User: The target is a bacterial O-methyltransferase, with this sequence: MDIVDPKIEGYLEHLLPPREPVVAEMEALAEKNHFPIIGPLVGRFLYQLTLIHHAARIAELGSGFGYSAYWFAKGLPKTGKVICTEGSADRIRQGVEFLRRAGLDRQVEFRQGDALQQITEADGLFDIIFCDIDKRSYPDALAIGLPLLRSGGLFIADNVLWSGRVTSSSDDPDTAGIQTFNKAIFSRPELTSAIIPLRDGVSVSIKR

The starting binder is this nanobody: EVQLVESGGGLVQAGGSLRLSCVASGISSGYHAMAWYRQPPGNERDWVATIARGAKLYADSVKGRFTVSRDNAKNTLYLQMNSLEPEDTATYYCWDFREVIWGQGTLVTVSS

A model of the two together, with the target as the first chain:
Amino acid sequence: MDIVDPKIEGYLEHLLPPREPVVAEMEALAEKNHFPIIGPLVGRFLYQLTLIHHAARIAELGSGFGYSAYWFAKGLPKTGKVICTEGSADRIRQGVEFLRRAGLDRQVEFRQGDALQQITEADGLFDIIFCDIDKRSYPDALAIGLPLLRSGGLFIADNVLWSGRVTSSSDDPDTAGIQTFNKAIFSRPELTSAIIPLRDGVSVSIKR
Amino acid sequence: EVQLVESGGGLVQAGGSLRLSCVASGISSGYHAMAWYRQPPGNERDWVATIARGAKLYADSVKGRFTVSRDNAKNTLYLQMNSLEPEDTATYYCWDFREVIWGQGTLVTVSS
Repeated sequence: MDIVDPKIEGYLEHLLPPREPVVAEMEALAEKNHFPIIGPLVGRFLYQLTLIHHAARIAELGSGFGYSAYWFAKGLPKTGKVICTEGSADRIRQGVEFLRRAGLDRQVEFRQGDALQQITEADGLFDIIFCDIDKRSYPDALAIGLPLLRSGGLFIADNVLWSGRVTSSSDDPDTAGIQTFNKAIFSRPELTSAIIPLRDGVSVSIKR
Repeated sequence: EVQLVESGGGLVQAGGSLRLSCVASGISSGYHAMAWYRQPPGNERDWVATIARGAKLYADSVKGRFTVSRDNAKNTLYLQMNSLEPEDTATYYCWDFREVIWGQGTLVTVSS
């Protein structure tokens, strides 16, 4: 199920300025290898949120080869940091190389391992936590991430509409995980949440 | 029907201890991320402690004094509260992140 009419999505994509060569290369690599990335529409949205929020310290749960990390890091001050978590050593190596070529290596730190374990070992609170791990783990990501988010911070999750599968009953643990997460972010008294139907859906929750 | 029932609240003097229980019924004995919240009189519910995937996380105001734990065989979440202070006075609620449900709460009153 298309979340956004393909004609509307195509129109929005054509409005985008050309990406710098390293970003275009990341997008081409993802397409060639059929590796899911957030894409430039969501990427620019995350960049905008980083700027508006004046974020300085960001955690990514599930960074891949650093595509979303690029957009976050682009919005950070020189002293800011994106803590990237990724299980694959190969994707980390690719991400380190891409971010170095983008001139953003000082703003990014990759930590190999389970995203939820790695974030609990970090010092201090985050301004933004971005969740893009296995979808069945989204409720656990919320449980662990909320205590690590500062007051006024943003909890952001990708794929929260799951190609429309969230509208149907399912035995699929990934669909159930997203449905549970979506219910939780609207049920928690400390969160003000919205789901933006951009690509596969992006949730933005502001912690009181 | 999934239900969370808190117990163990009561009146205690400052410096005292209480142990709260949250019994879950109608769920599997799996590992659910769960949390304790508290609502002081006339205030919002505030986060106290979370147990998830072996991690135990605490609000700064209770760190070192409170311990969260769980007995999966009994589907019971615990909160051991030591060195209680009057500002710990609140109704304490448990929350299950998988079932997306609150318990009914148990009142803790800490007198000076």

How does it sit on the target?

Reply: It lies across a mostly helical surface. In CDR2, Arg53 forms salt bridges with the target's Asp114 and Asp140 and a hydrogen bond with Ser137, while Ala52 and Leu57 rest against Ile144. In CDR3, Phe97 meets the target's Leu142, Ala143 and Arg188, Arg98 pairs with Asp140, and Val100 covers Thr180, Lys183 and Ala184. The framework also takes part, with Tyr37 hydrogen-bonding to the target's Arg188 and Glu190.

Numbering runs sequentially along each chain rather than by an antibody scheme, and every residue discussed from 114 upward is the target's. All structures and binding changes here are computed, and none is confirmed by measurement. Each round is compared with the template, meaning the best design so far.

User: What happens with A52F, R53V and L57I?

Reply: The predicted effect is strongly negative, and the starting design remains the template. No reliable binding pose emerges, so there are no new contacts to inspect. Valine cannot reproduce Arg53's salt bridges, and phenylalanine may crowd the target's Ile144 where alanine fits, but the edits cannot be judged separately.

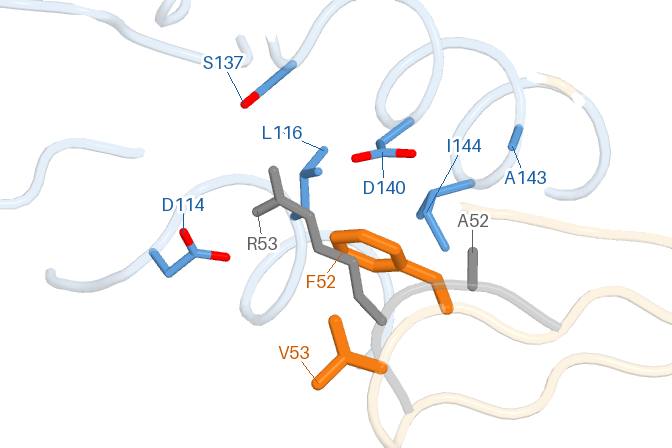
R53V and A52F are shown near the target's Asp114, Asp140 and Ile144, with old side chains gray, new ones orange and target residues blue. Each close-up shows one of several predicted models, with close polar atoms joined by dashes; some don't hold up in repeat predictions, and the text doesn't count them.

User: What about R98Y?

Reply: It is predicted to be beneficial and enters the template. Arg98 gives up its salt bridge with the target's Asp140 and its hydrogen bond to the Arg136 backbone. Tyrosine hydrogen-bonds to Asp140 instead and lies against both it and Pro139. A ring that combines surface contact with a polar group seems to suit this spot better than a flexible positive charge.

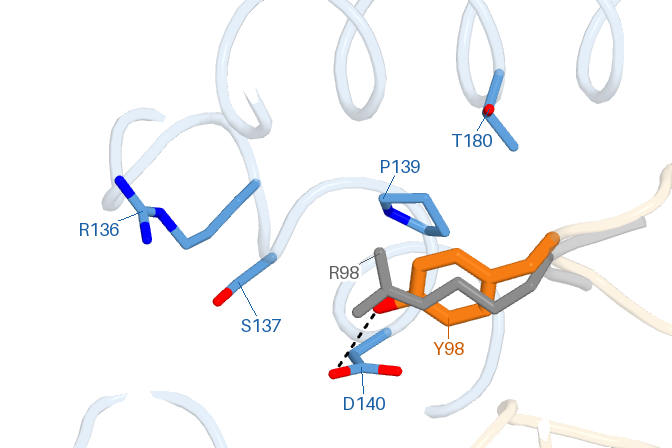
R98Y is shown with the target's Arg136, Pro139 and Asp140.

User: How does F97L fare?

Reply: The modelled interface deteriorates sharply, so Phe97 stays. Leucine keeps the target's Ala143 and picks up Pro139, but loses Leu142. The binder's Tyr37 and Trp102 also stop resting against Arg188. Hydrophobicity alone appears insufficient here: the broad ring may both fill the site and support its neighbours.

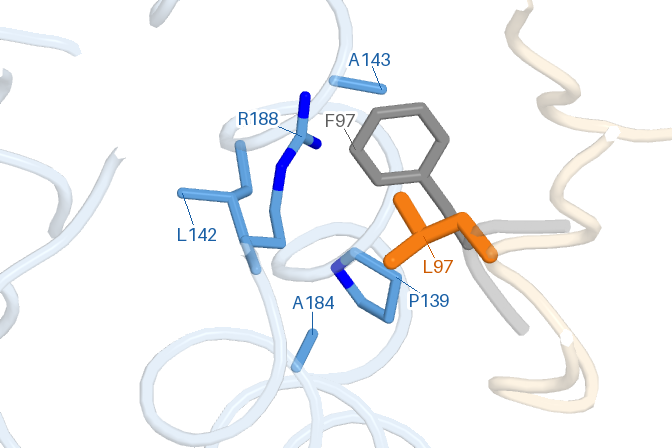
F97L is shown with the target's Pro139, Leu142, Ala143 and Arg188.

User: And Y98E?

Reply: It underperforms in silico by a wide margin and is dropped. Tyrosine's hydrogen bond to the target's Asp140 disappears, and glutamate only grazes Pro139 and Thr180. Placing a negative charge near an aspartate probably adds repulsion to the loss of the ring.

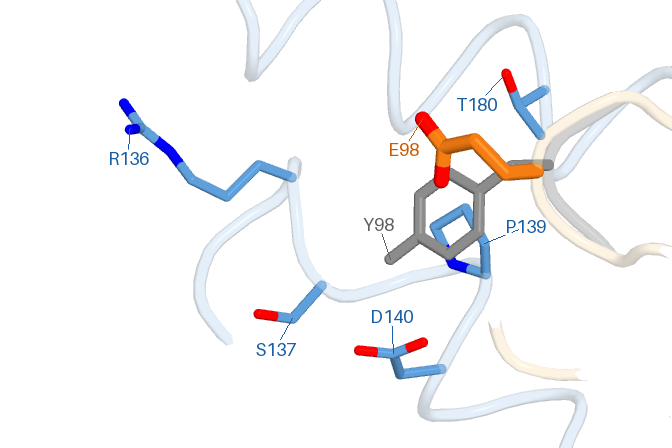
Y98E is shown with the target's Pro139, Asp140 and Thr180.

User: What do L57S, F97M and V100A do?

Reply: They are predicted to diminish binding greatly, and the template stands. Ser57 keeps the target's Pro147 but loses Ile144, and Ala100 keeps Lys183 but loses Ala184. Met97 retains Leu142 and Ala143 and adds Pro139, yet Tyr37 and Trp102 again lose their packing against Arg188. Thinner hydrophobic coverage is a plausible cause, with no single edit isolated.

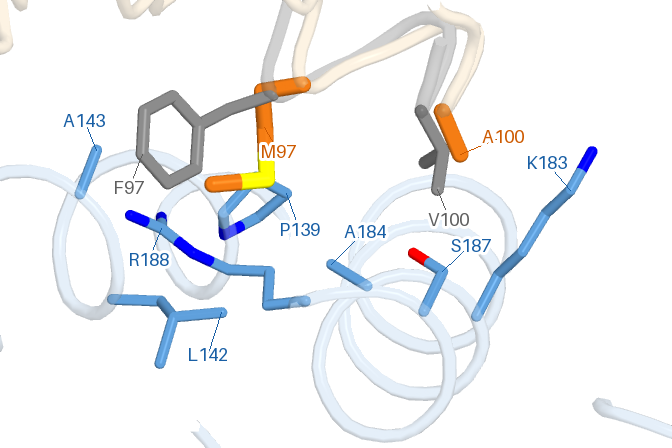
F97M and V100A are shown with the target's Leu142, Ala143, Lys183 and Ala184.

User: How about G54Q, A55F and L57F?

Reply: The modelled interface improves, and all three join the template. Gly54 has no lasting contact, whereas glutamine hydrogen-bonds to the target's Gln117. Ala55 only brushes Thr120, while Phe55 covers Gln117, Thr120 and Ile144. Phe57 keeps leucine's contacts with Ile144 and Pro147 and extends to Thr120 and Leu148. The rings appear to fill an underused, largely hydrophobic patch, though the credit belongs to the set.

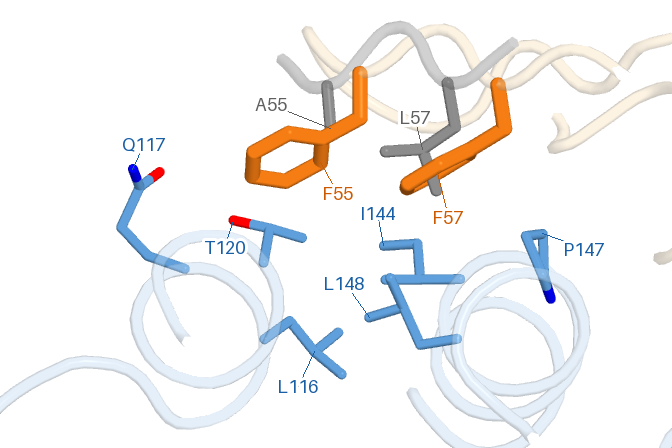
L57F and A55F are shown with the target's Gln117, Thr120, Ile144, Pro147 and Leu148.

User: What comes of F55W with V100I?

Reply: The pair is predicted to be neutral and is not kept. Trp55 adds contact with the target's Leu116 and a hydrogen bond to Thr120, while Ile100 touches the same residues as valine. The binder's Arg53 loses its salt bridge with Asp114, which may offset the gains. Both positions seem to tolerate a little more bulk.

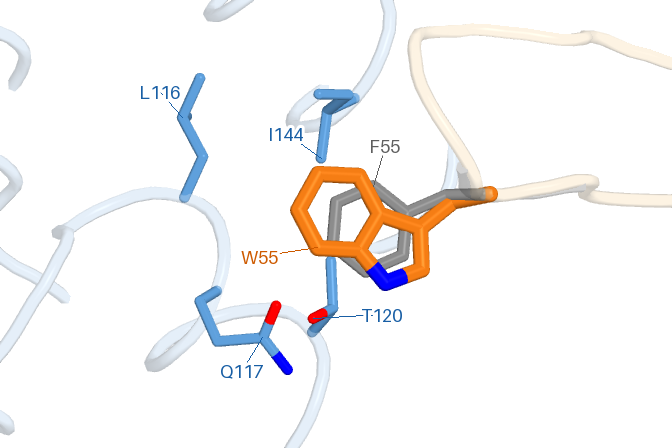
F55W is shown with the target's Leu116, Gln117, Thr120 and Ile144.

User: And F55M, F57I and Y98T?

Reply: This combination underperforms in silico, leaving the template as it is. Met55 trades the target's Thr120 for Leu116, Ile57 falls short of Leu148, and Thr98 loses Pro139 and Asp140. The binder's Tyr37 also lets go of Glu190. Each edit removes an aromatic ring, so the cost may be shared.

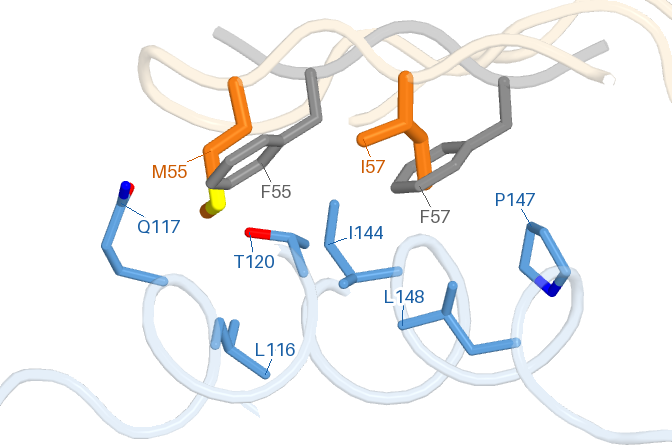
F55M and F57I are shown with the target's Leu116, Thr120, Ile144 and Leu148.

User: What follows from R53K, F97G and V100W?

Reply: They are predicted to be highly deleterious and are discarded. Lys53 still touches the target's Asp140 but lacks arginine's salt bridges and its hydrogen bond to Ser137. Gly97 has no side chain to offer Leu142, Ala143 or Arg188, and Trp100 loses Ala184 despite its size. Emptying position 97 probably contributes, given the result with F97L alone.

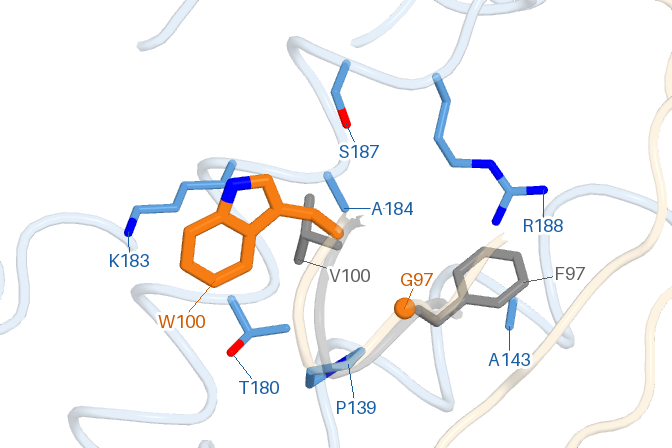
V100W and F97G are shown with the target's Ala143, Lys183, Ala184 and Arg188.

User: How do Q54R, F97L and Y98R compare?

Reply: The predicted effect is negative, so none is carried forward. Arg54 preserves the hydrogen bond to the target's Gln117, but Leu97 loses Leu142 and Arg188. Arg98 leaves Pro139 and Asp140 without recovering the salt bridge it has in the starting design. The result agrees with the earlier single edits, which favor rings at 97 and 98.

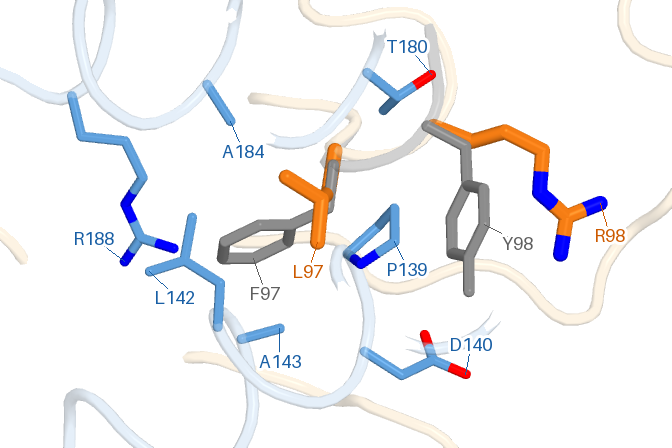
F97L and Y98R are shown with the target's Pro139, Asp140, Leu142 and Arg188.

User: What about S28N with Y98H?

Reply: The design performs about the same in silico, and the template is unchanged. Neither serine nor asparagine at 28 holds a contact with the target. His98 keeps tyrosine's contact with Pro139 and the hydrogen bond to Asp140, suggesting that a smaller polar ring can do much the same job.

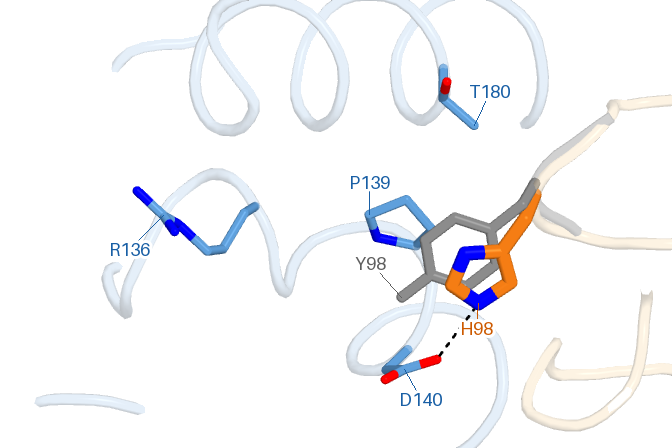
Y98H is shown with the target's Pro139 and Asp140.

User: And K56L, Y98H and E99I?

Reply: These are predicted to be neutral and are not adopted. Position 56 stays clear of the target with either side chain, and Ile99 loses only glutamate's faint touch on Lys183. His98 again meets Pro139 and hydrogen-bonds to Asp140. Hydrophobic groups seem to add little where they have nothing to lie against.

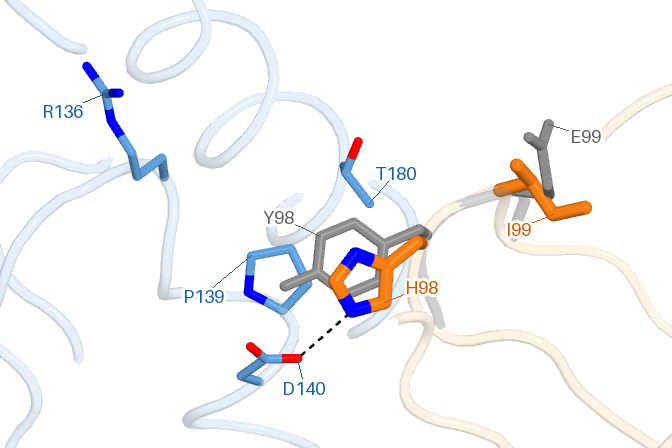
Y98H and E99I are shown with the target's Pro139, Asp140 and Thr180.

User: What does F97Y do alongside Y98H?

Reply: The pair is predicted to boost binding, and both enter the template. Tyr97 keeps phenylalanine's contacts with the target's Leu142, Ala143 and Arg188 and adds a hydrogen bond to Arg188. His98 leaves Pro139 but still bonds to Asp140, which the binder's Tyr31 now also touches and hydrogen-bonds. Since designs with Y98H are neutral in earlier rounds, Tyr97 is the likelier driver, although the two may cooperate.

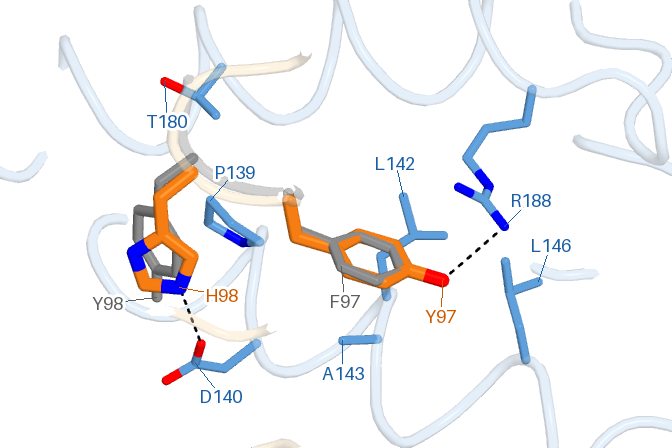
F97Y and Y98H are shown with the target's Asp140, Leu142, Ala143 and Arg188.

User: How do Y31H, F57K and H98A fare?

Reply: The modelled interface deteriorates severely, and the template holds. His31 and Ala98 both lose their hydrogen bonds to the target's Asp140. Lys57 keeps only Pro147, abandoning Thr120, Ile144 and Leu148, and the binder's Gln54 loses its bond to Gln117. A charge probably suits that hydrophobic patch poorly, but its effect cannot be separated from the losses at Asp140.

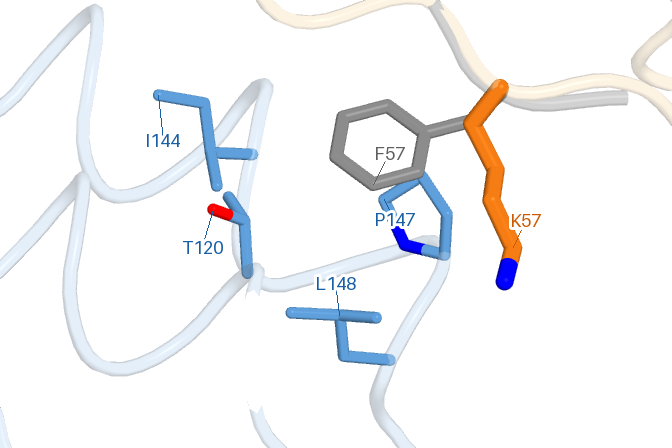
F57K is shown with the target's Thr120, Ile144, Pro147 and Leu148.

User: What about E99Q?

Reply: The predicted effect is negligible, so Glu99 stays. Neither side chain makes a lasting contact with the target. Tyr97's hydrogen bond to Arg188 disappears, which the local contacts do not explain, and the unchanged outcome cautions against giving that bond too much credit.

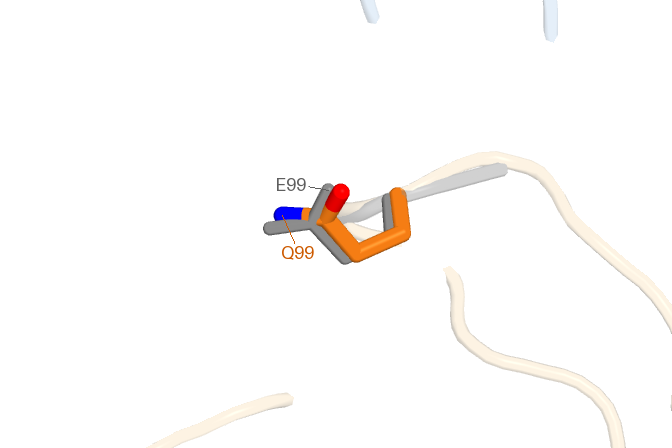
E99Q is shown with no target residue close enough to draw.

User: And Y31D, Q54L and F55L?

Reply: They are predicted to be deleterious and are set aside. Asp31 loses tyrosine's hold on the target's Asp140, perhaps aided by charge repulsion. Leu54 cannot hydrogen-bond to Gln117, and Leu55 keeps Ile144 but loses Gln117 and Thr120. The binder's Arg53 also drops its bond to Ser137, so the losses spread across CDR1 and CDR2.

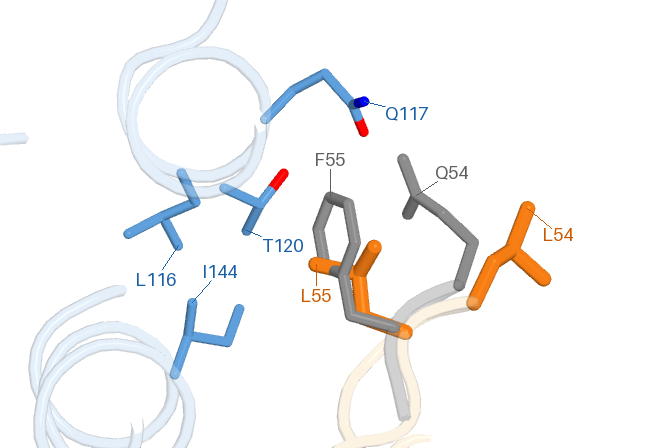
F55L and Q54L are shown with the target's Gln117, Thr120 and Ile144.

User: What happens with R53K and Y97H?

Reply: The pair is predicted to diminish binding and is not retained. Lys53 merely skims the target's Leu116, Asp140 and Ile144, losing the salt bridge and the bond to Ser137. His97 still hydrogen-bonds to Arg188 and touches Ala143, but no longer lies against Leu142 or Arg188. Keeping the charge at 53 and the hydrogen bond at 97 is apparently not enough without the original shapes.

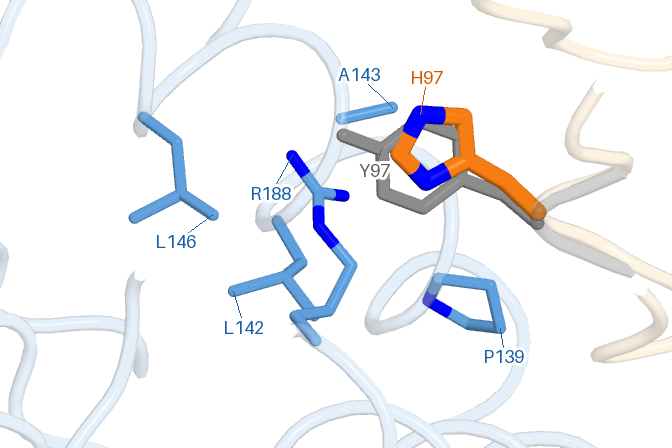
Y97H is shown with the target's Leu142, Ala143 and Arg188.

User: How about F55L, Y97Q and V100Q?

Reply: They underperform heavily in silico, and the template stays. Leu55 again keeps only the target's Ile144. Gln97 leaves Leu142, Ala143 and Arg188, bonding to the Pro139 backbone instead. Gln100 gains hydrogen bonds to Ser187 and the backbone of Thr180 and Ala184, while the binder's Tyr31 loses Asp140. The new polar contacts seem not to repay the lost aromatic packing.

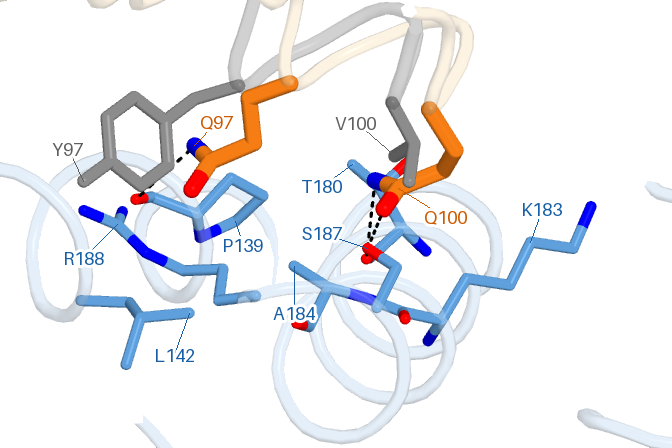
Y97Q and V100Q are shown with the target's Pro139, Leu142, Ala184, Ser187 and Arg188.

User: Which design comes out best overall?

Reply: The template carrying G54Q, A55F, L57F, F97Y and R98H, the last by way of tyrosine. It far outperforms the start in silico, and its interface is modelled with confidence. Its sequence is: EVQLVESGGGLVQAGGSLRLSCVASGISSGYHAMAWYRQPPGNERDWVATIARQFKFYADSVKGRFTVSRDNAKNTLYLQMNSLEPEDTATYYCWDYHEVIWGQGTLVTVSS

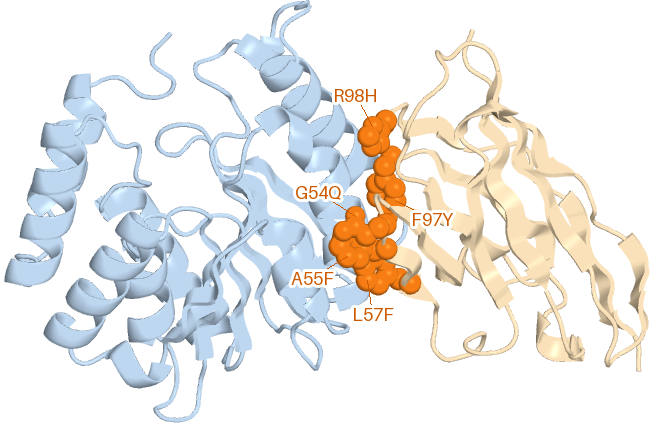
The whole final complex is shown with the target pale blue, the binder pale orange and side chains that differ from the start as orange spheres.

User: So what does this target want from a binder?

Reply: The predictions favor a six-membered aromatic ring at binder position 97, preferably tyrosine, against the target's Leu142, Ala143 and Arg188. They also favor aromatics at 55 and 57 over the patch around Thr120 and Ile144, with a hydrogen-bonding side chain at 54 for Gln117.

Around the target's Asp140, they favor arginine at 53, tyrosine at 31, and tyrosine or histidine at 98. Valine or isoleucine suits 100, and framework residues such as Tyr37 supply contacts with Arg188 and Glu190. The edits at 28, 56 and 99 appear to matter little.

The clearest things to avoid are leucine at 97 and glutamate at 98, each predicted to be very costly alone. Combined edits also argue against replacing Arg53, even with lysine, and against small, polar or charged side chains in place of the rings at 57 and 97.